# Nanobody replacements against an Actinomycetota toxin

The starting design is a 113-residue nanobody modelled against the toxin component of an Actinomycetota toxin-antitoxin system, possibly a single domain of it. All structures are computed, so read every binding effect as a prediction.

Target: MASERVFVLDQVPQRHPNVTKDDAATAWNHCLACTPAFDKDPDRYIAIGIDGKGRYVELVVIRKPGGLWLVIHAQTPPEQDIKRRLGFGRGN

Starting design: QVQLQESGGGLVQAGGSLRLSCAASGNTIVDLDMGWYRQAPGKEREFVAAIGISGSTEYADSVKGRFTISRDNAKNTVYLQMNSLKPEDTAVYYCASLDPDYWGQGTQVTVSS

Folding the sequences together gives this model.
């Protein structure tokens, strides 16, 4: 079976230079909370993970065919609305 | 909207090489992250390789070290160089953009033992 792969769009570090592609990928691989983002797009998820620098990173990812996760947005710190939607934030 | 057309598929013996091309029309791919997928009969579609607008790449473990994705924005084309081919690589290969996703119609690659 092929391993699951993560591809981070260039727009991520372009929009949030403090989150590199490696930071975003690490955060997704260490996802702490995740939920579907939109009713109309069942392949899209919002998440919070922890990167290699110990930061909580807010993510938007798309599930693509063939075992690929596509990270289209990453930022740190996470927005308060996203923490609330995920039930995240107790003691962090 | 972009139209994608693959070419370069065919029959090749194990250990051989092929180069697939994905020509885009209707719009430029310069701002699109692009990829290759494949599907063998009776199996689910499988990720093969991706290339970002910056030229960054990612590969499935099964092809890493053997396949190389590249892009030529001036020619509006994405390539997949496939070396050291194995019978397990036999599939229809699809070119696609990643977000938004546009798909080509596919090109058959058959690797004989």
């Amino acid at each position: 079976m092929a391993s699951e792969r993560v591809f981070v769009l260039d727009q991520v570090p372009q929009r949030h230079p403090n989150v590199t592609k490696d930071d975003a990928a690490t955060a997704w691989n260490h996802c702490l909370a995740c939920t579907p983002a939109f009713d109309k797009d069942p392949d899209r998820y919002i998440a919070i993970g922890i990167d290699g620098k110990g930061r909580y990173v807010e993510l938007v990812v798309i599930r693509k065919p063939g075992g690929l996760w596509l990270v289209i947005h990453a930022q740190t710190p996470p927005e308060q609305d996203i923490k609330r939607r995920l039930g995240f934030g107790r003691g962090n | 909207q972009v139209q994608l057309q693959e070419s370069g598929g065919g029959l090749v013996q194990a250990g051989g090489s092929l180069r697939l091309s994905c020509a885009a029309s209707g719009n430029t791919i310069v701002d699109l992250d692009m990829g290759w997928y494949r599907q063998a009969p009776g199996k689910e579609r499988e990720f093969v390789a991706a290339i970002g607008i910056s030229g960054s790449t990612e590969y499935a473990d099964s092809v890493k070290g053997r396949f190389t994705i590249s892009r030529d924005n001036a020619k509006n084309t994405v390539y997949l160089q496939m070396n050291s081919l194995k019978p397990e690589d036999t599939a229809v290969y699809y070119c696609a953009s990643l977000d938004p996703d546009y798909w080509g119609q596919g090109t058959q690659v058959t690797v004989s033992s």

Numbering runs sequentially along each chain, with no antibody scheme. The binder's CDR2 lies along target R5, F7, D10 and K21, while CDR3 meets target F7, I62, K64 and L70. Framework residues cover the target's P65, G66 and L68.

## D33W + G52L + L98M

Binder D33, in CDR1, rests on target F7 and L9, G52 grazes target F7 and D10, and L98 touches target F7, K64 and L70. The model suggests that these replacements leave affinity lower than in the starting design. No reliable pose emerges, so the cause is unclear.

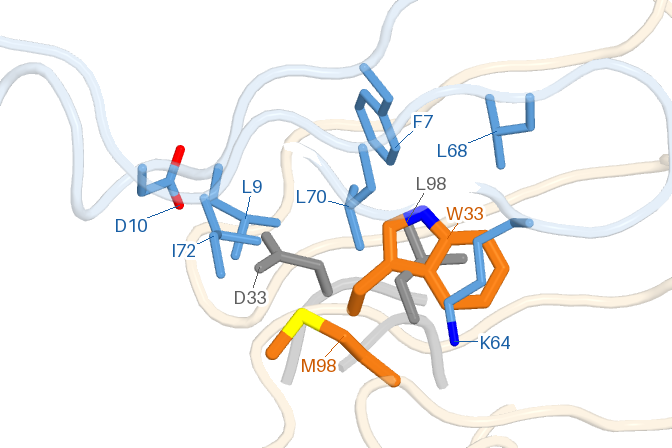
L98M and D33W near target F7, L9 and L70, with old side chains gray, new ones orange and target residues blue. Dashes in these pictures mark polar contacts in a single prediction; some don't hold up in repeat predictions, and the text doesn't count them.

## S54H + E58R + Y59K

In CDR2, S54 hydrogen-bonds to target D10, E58 forms a salt bridge with target R5, and Y59 makes a backbone hydrogen bond there. Predicted affinity after these replacements: reduced. Docking is uncertain, but two new positive charges near target R5 may be unwelcome.

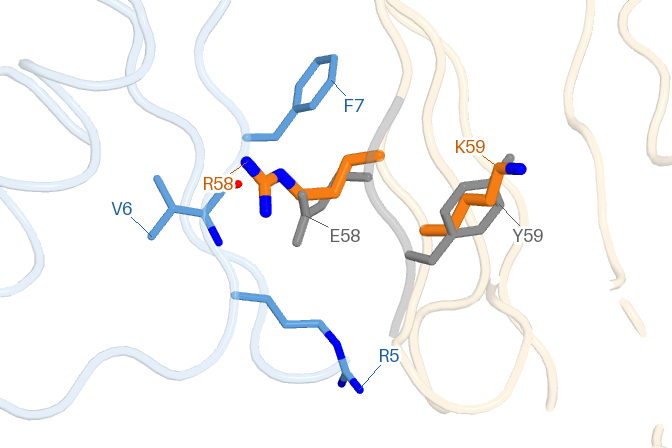
E58R and Y59K beside target R5, V6 and F7.

## S54K + D99L

Binder S54 bonds to target D10, and D99 in CDR3 lies against target I62. In our computational screen, this pair is predicted to strengthen binding greatly, and it becomes the running best.

K54 keeps the backbone bond and packs on target D10 and Q14, while L99 stays on target I62. Framework R45 loses its backbone bond to target G66. Lysine plausibly suits the acidic neighbor and leucine the nonpolar one, though their contributions cannot be separated.

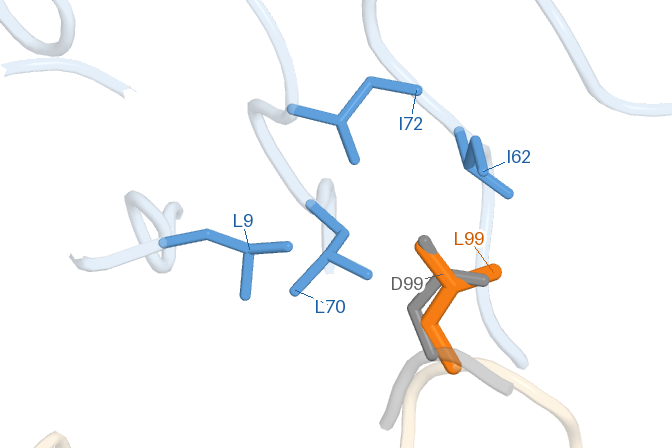
D99L among target L9, I62, L70 and I72.

## G52S

Binder G52 has no side chain and only brushes target F7 and D10. The model suggests that G52S leaves affinity higher than before, and it is carried forward. Serine packs on target F7 and hydrogen-bonds to target D10, probably supplying a polar partner while taking little room.

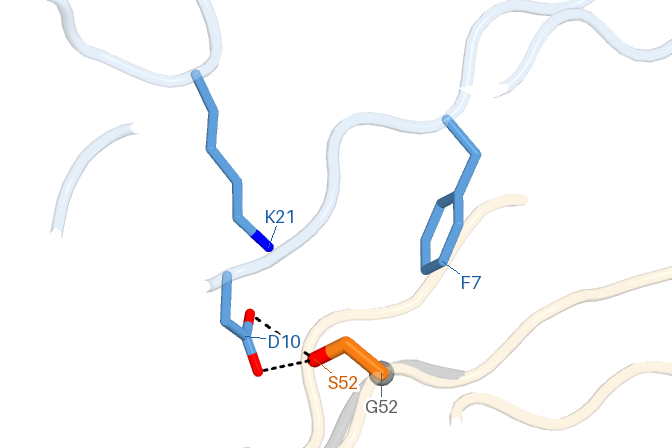
G52S near target F7, D10 and K21.

## T57I + L99E

Binder T57 skims target F7, and L99 sits on target I62. Predicted affinity after this pair: sharply reduced. I57 makes no lasting contact. E99 forms a salt bridge with target K64 but lies against target I62 and L70 and near acidic D41, a setting likely to penalize a carboxylate.

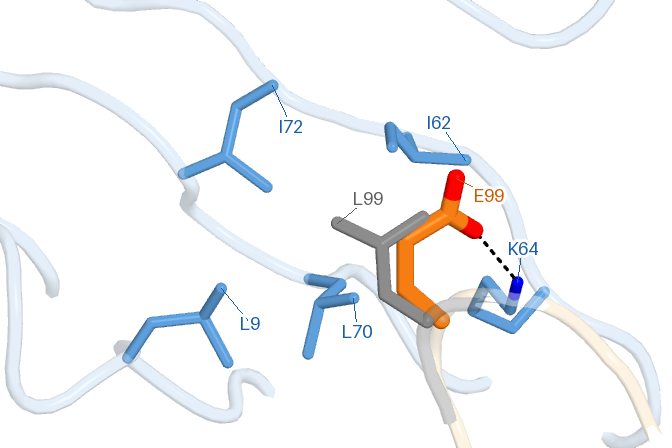
L99E near target I62, K64 and L70.

## S52P + E58R + L99H

Binder S52 bonds to target D10, E58 pairs with target R5, and L99 touches target I62. Our screen predicts that this mutant binds much more weakly. It has no dependable pose, although the side chains needed for both polar links are gone.

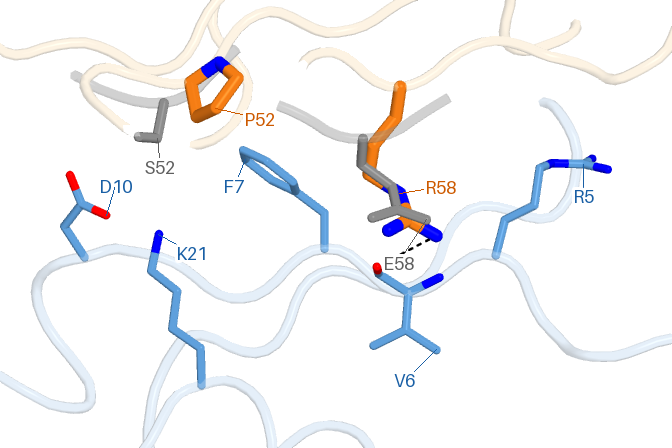
E58R and S52P near target R5, F7 and D10.

## D33Y + S52Y

Binder D33 touches target L9 and sits near the like charge of target D10, to which S52 bonds. The model suggests that the two tyrosines leave affinity far lower. The binder cannot be placed with confidence, and crowding by the rings is one possible reason.

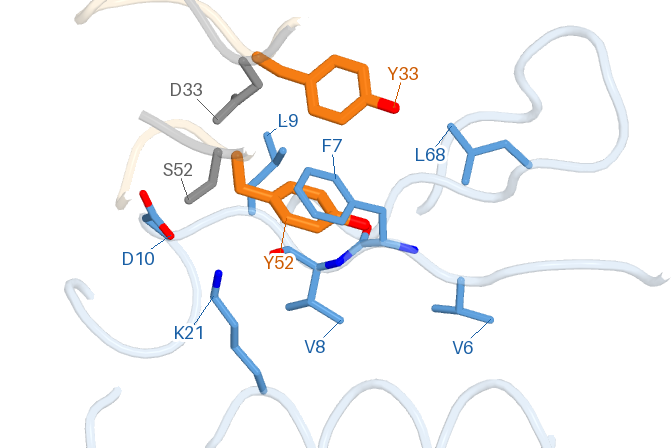
S52Y and D33Y, laid onto the earlier design's pose, near target F7, L9 and D10.

## S52A + E58Q + L99A

Binder S52, E58 and L99 engage target D10, R5 and I62, respectively. Predicted affinity after these replacements: greatly reduced, with no trustworthy pose. Removing a hydroxyl, a charge and nonpolar bulk together may strip away too much.

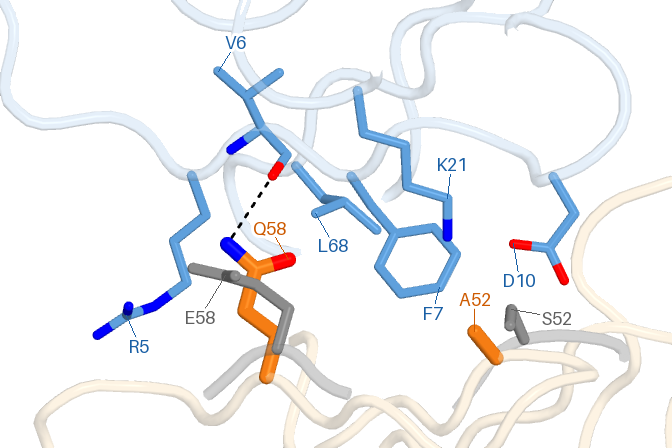
E58Q and S52A near target R5, F7 and D10.

## I53Q + S56D + L98F

Binder I53 makes a backbone bond to target D10, and S56 hydrogen-bonds to target K21. L98 packs on target F7 and L70 and has a backbone bond to target K64. Our screen predicts stronger binding, making this mutant the running best.

Q53 retains the backbone bond, and D56 forms a salt bridge with target K21 despite lying near target D10. F98 gives up the backbone bond but packs on target F7, K64, L68 and L70, and L99 now reaches target L70 too. Fuller packing and the charge pair could both contribute.

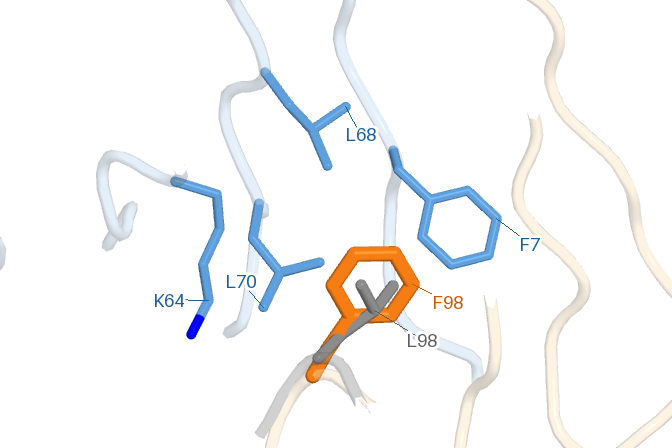
L98F among target F7, K64, L68 and L70.

## S52P

Binder S52 hydrogen-bonds to target D10. The model suggests that proline alone leaves affinity far lower than before. No convincing pose results, perhaps because proline both lacks the hydroxyl and constrains the CDR2 backbone.

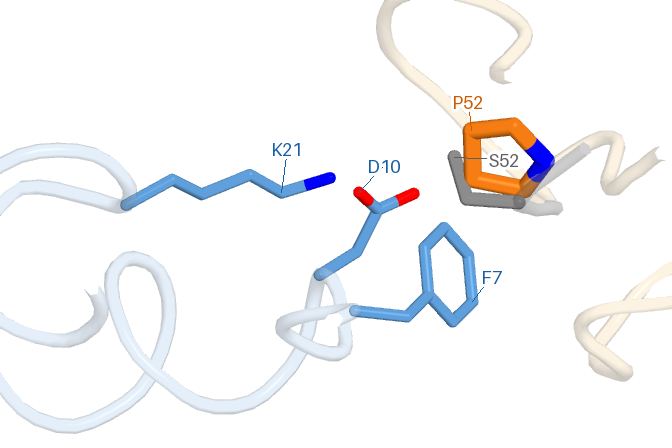
S52P near target F7, D10 and K21.

## D56L + Y59I + L99E

Binder D56 pairs with target K21, Y59 makes a backbone bond to target R5, and L99 covers target I62 and L70. Predicted affinity after these replacements: much reduced. The pose is unresolved, but losing a charge pair and adding an acid beside nonpolar residues are plausible costs.

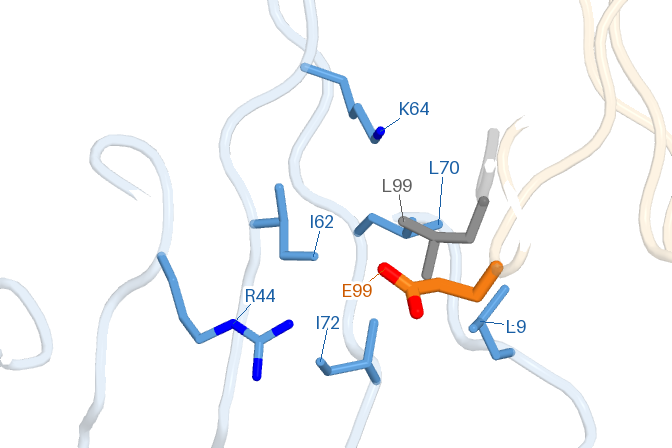
L99E near target I62, K64 and L70.

## A50Q + F98L

Binder A50, in CDR2, touches target F7, while F98 spans target F7, K64, L68 and L70. In our screen, the pair is predicted to weaken binding greatly.

Q50 still meets target F7. L98 regains the backbone bond to target K64 but packs only on target L70. Binder F47 gains contact with target F7, but F47 and Q53 lose backbone bonds and Y37 leaves target P65, suggesting a shifted fit.

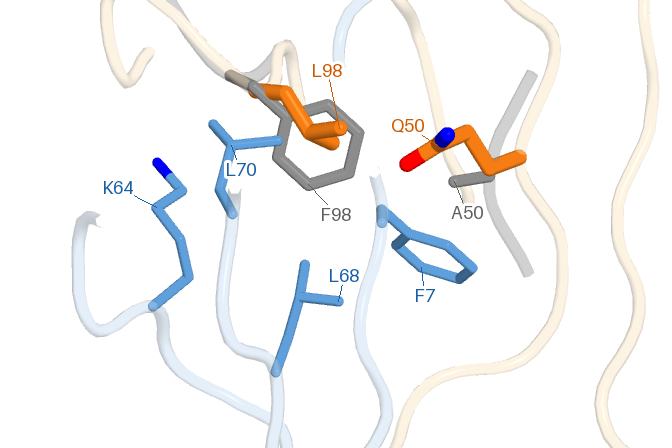
F98L and A50Q near target F7, L68 and L70.

## Y59D

Binder Y59 makes a backbone hydrogen bond to target R5. The model suggests that Y59D leaves affinity about where it was, and it is not adopted. The bond survives, so the side chain probably matters little.

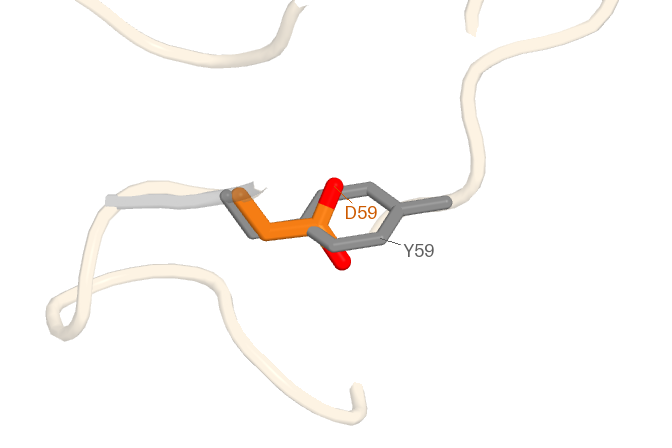
Y59D, with no target residue near enough to draw.

## L99W

Binder L99 lies on target I62 and L70. Predicted affinity after L99W: sharply reduced. Tryptophan keeps both contacts and adds target I72, while binder D33 picks up target F7. These contacts do not explain the loss, though the ring may be too bulky.

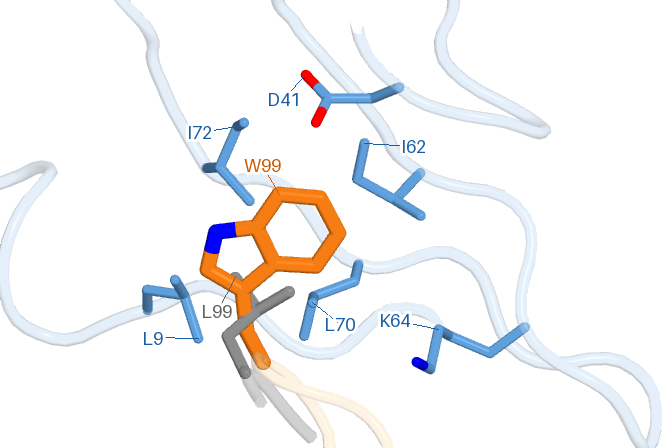
L99W among target I62, L70 and I72.

## I51V

Binder I51, in CDR2, has only a glancing contact with target F7. Our screen predicts essentially unchanged binding, and the running best stands. Valine is equally peripheral, which probably explains the tolerance.

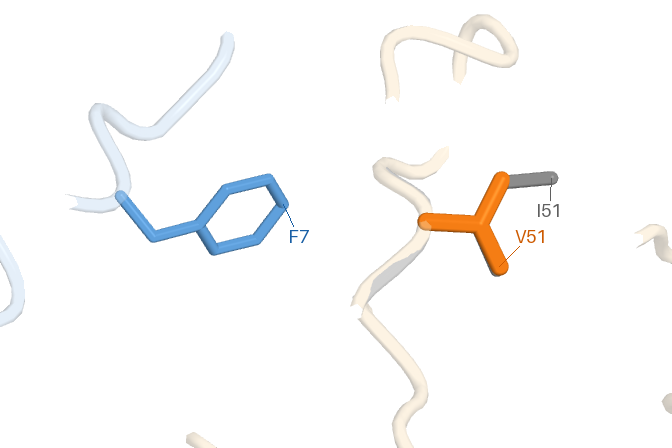
I51V near target F7.

## A50L + F98E

Binder A50 and F98 both touch target F7, and F98 also covers target K64, L68 and L70. The model suggests that this pair leaves affinity far lower.

L50 stays on target F7. E98 forms a salt bridge with target K64 and touches target L70, but no longer packs on target F7 or L68. Framework contacts rearrange, and L99 leaves target L70. The charge pair apparently cannot offset the disturbed packing.

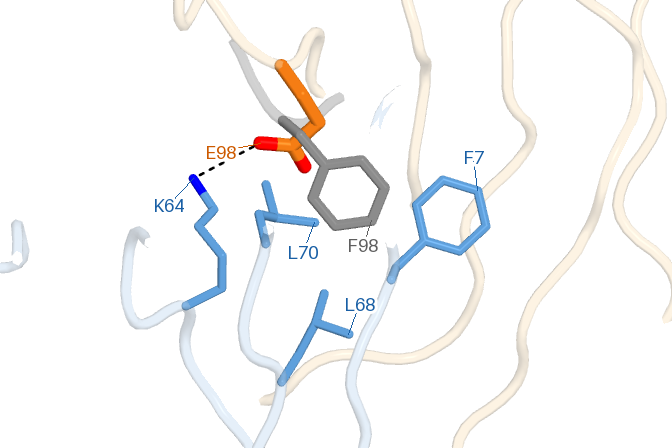
F98E among target F7, K64, L68 and L70.

## A50M

Binder A50 sets its methyl group against target F7. Predicted affinity after A50M: greatly reduced. Methionine also reaches target L70, and Y37 gains a bond to the backbone of target P65, but F98 loses target F7 and D33 loses target L9. The longer side chain probably displaces its neighbors, consistent with the glutamine and leucine mutants here.

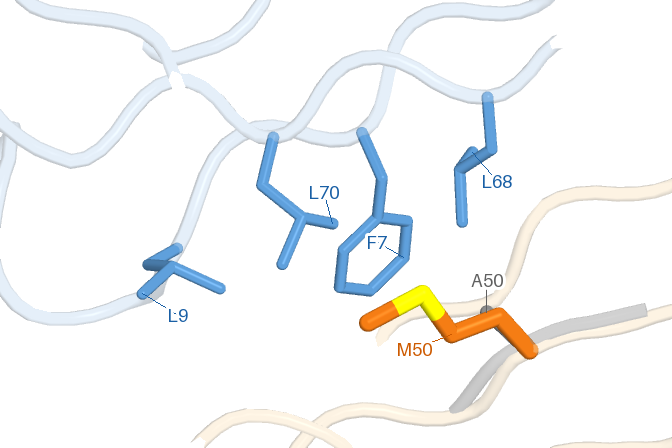
A50M near target F7, L9 and L70.

## D56E

Binder D56 forms a salt bridge with target K21, close to target D10. Our screen predicts that D56E weakens binding. Glutamate keeps that arrangement and adds packing on target K21, so the contacts offer no clear explanation.

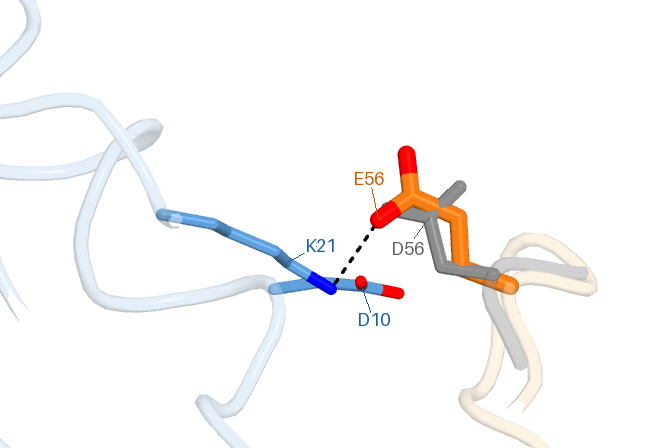
D56E near target D10 and K21.

## The resulting design

The best design overall carries G52S + I53Q + S54K + S56D + L98F + D99L. Its interface is modelled confidently, and it is predicted to bind far more strongly than the starting design.

Final design: QVQLQESGGGLVQAGGSLRLSCAASGNTIVDLDMGWYRQAPGKEREFVAAISQKGDTEYADSVKGRFTISRDNAKNTVYLQMNSLKPEDTAVYYCASFLPDYWGQGTQVTVSS

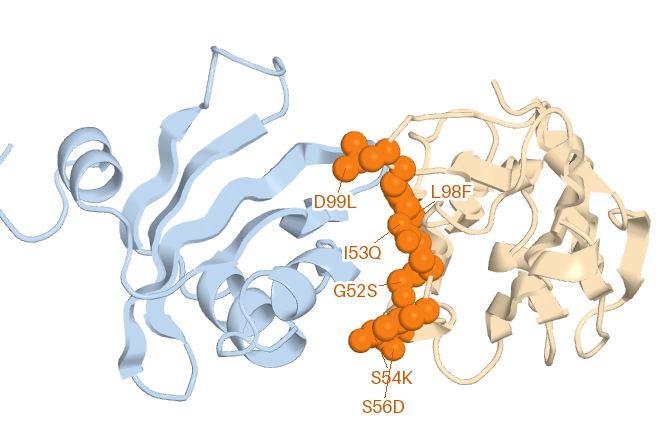
The whole final complex, with the target pale blue, the binder pale orange and changed side chains as orange spheres.

## What the predictions favor

The predictions favor closely fitted nonpolar side chains over the target's strand residues F7, I62, L68 and L70: a small alanine at binder position 50, phenylalanine at 98 and leucine at 99. Binder Y37, F47 and W103, never varied, cover the region around target P65.

Around this patch, they favor polar partners. Binder S52 hydrogen-bonds to target D10, with further bonds from the backbone at 53 and 54. Binder D56 pairs with target K21, E58 and D61 with target R5, and D101 with target K64. The evidence for Q53, K54, E58 and F98 comes only from combined replacements, while positions 51 and 59 each tolerate the single replacement tried.

Avoid extra bulk at binder 50, proline at 52, glutamate at 56 and tryptophan at 99. Mutants with glutamate at 98 or 99 also fare poorly, even when they form a salt bridge. In these models, added contacts alone are no guarantee of a better fit.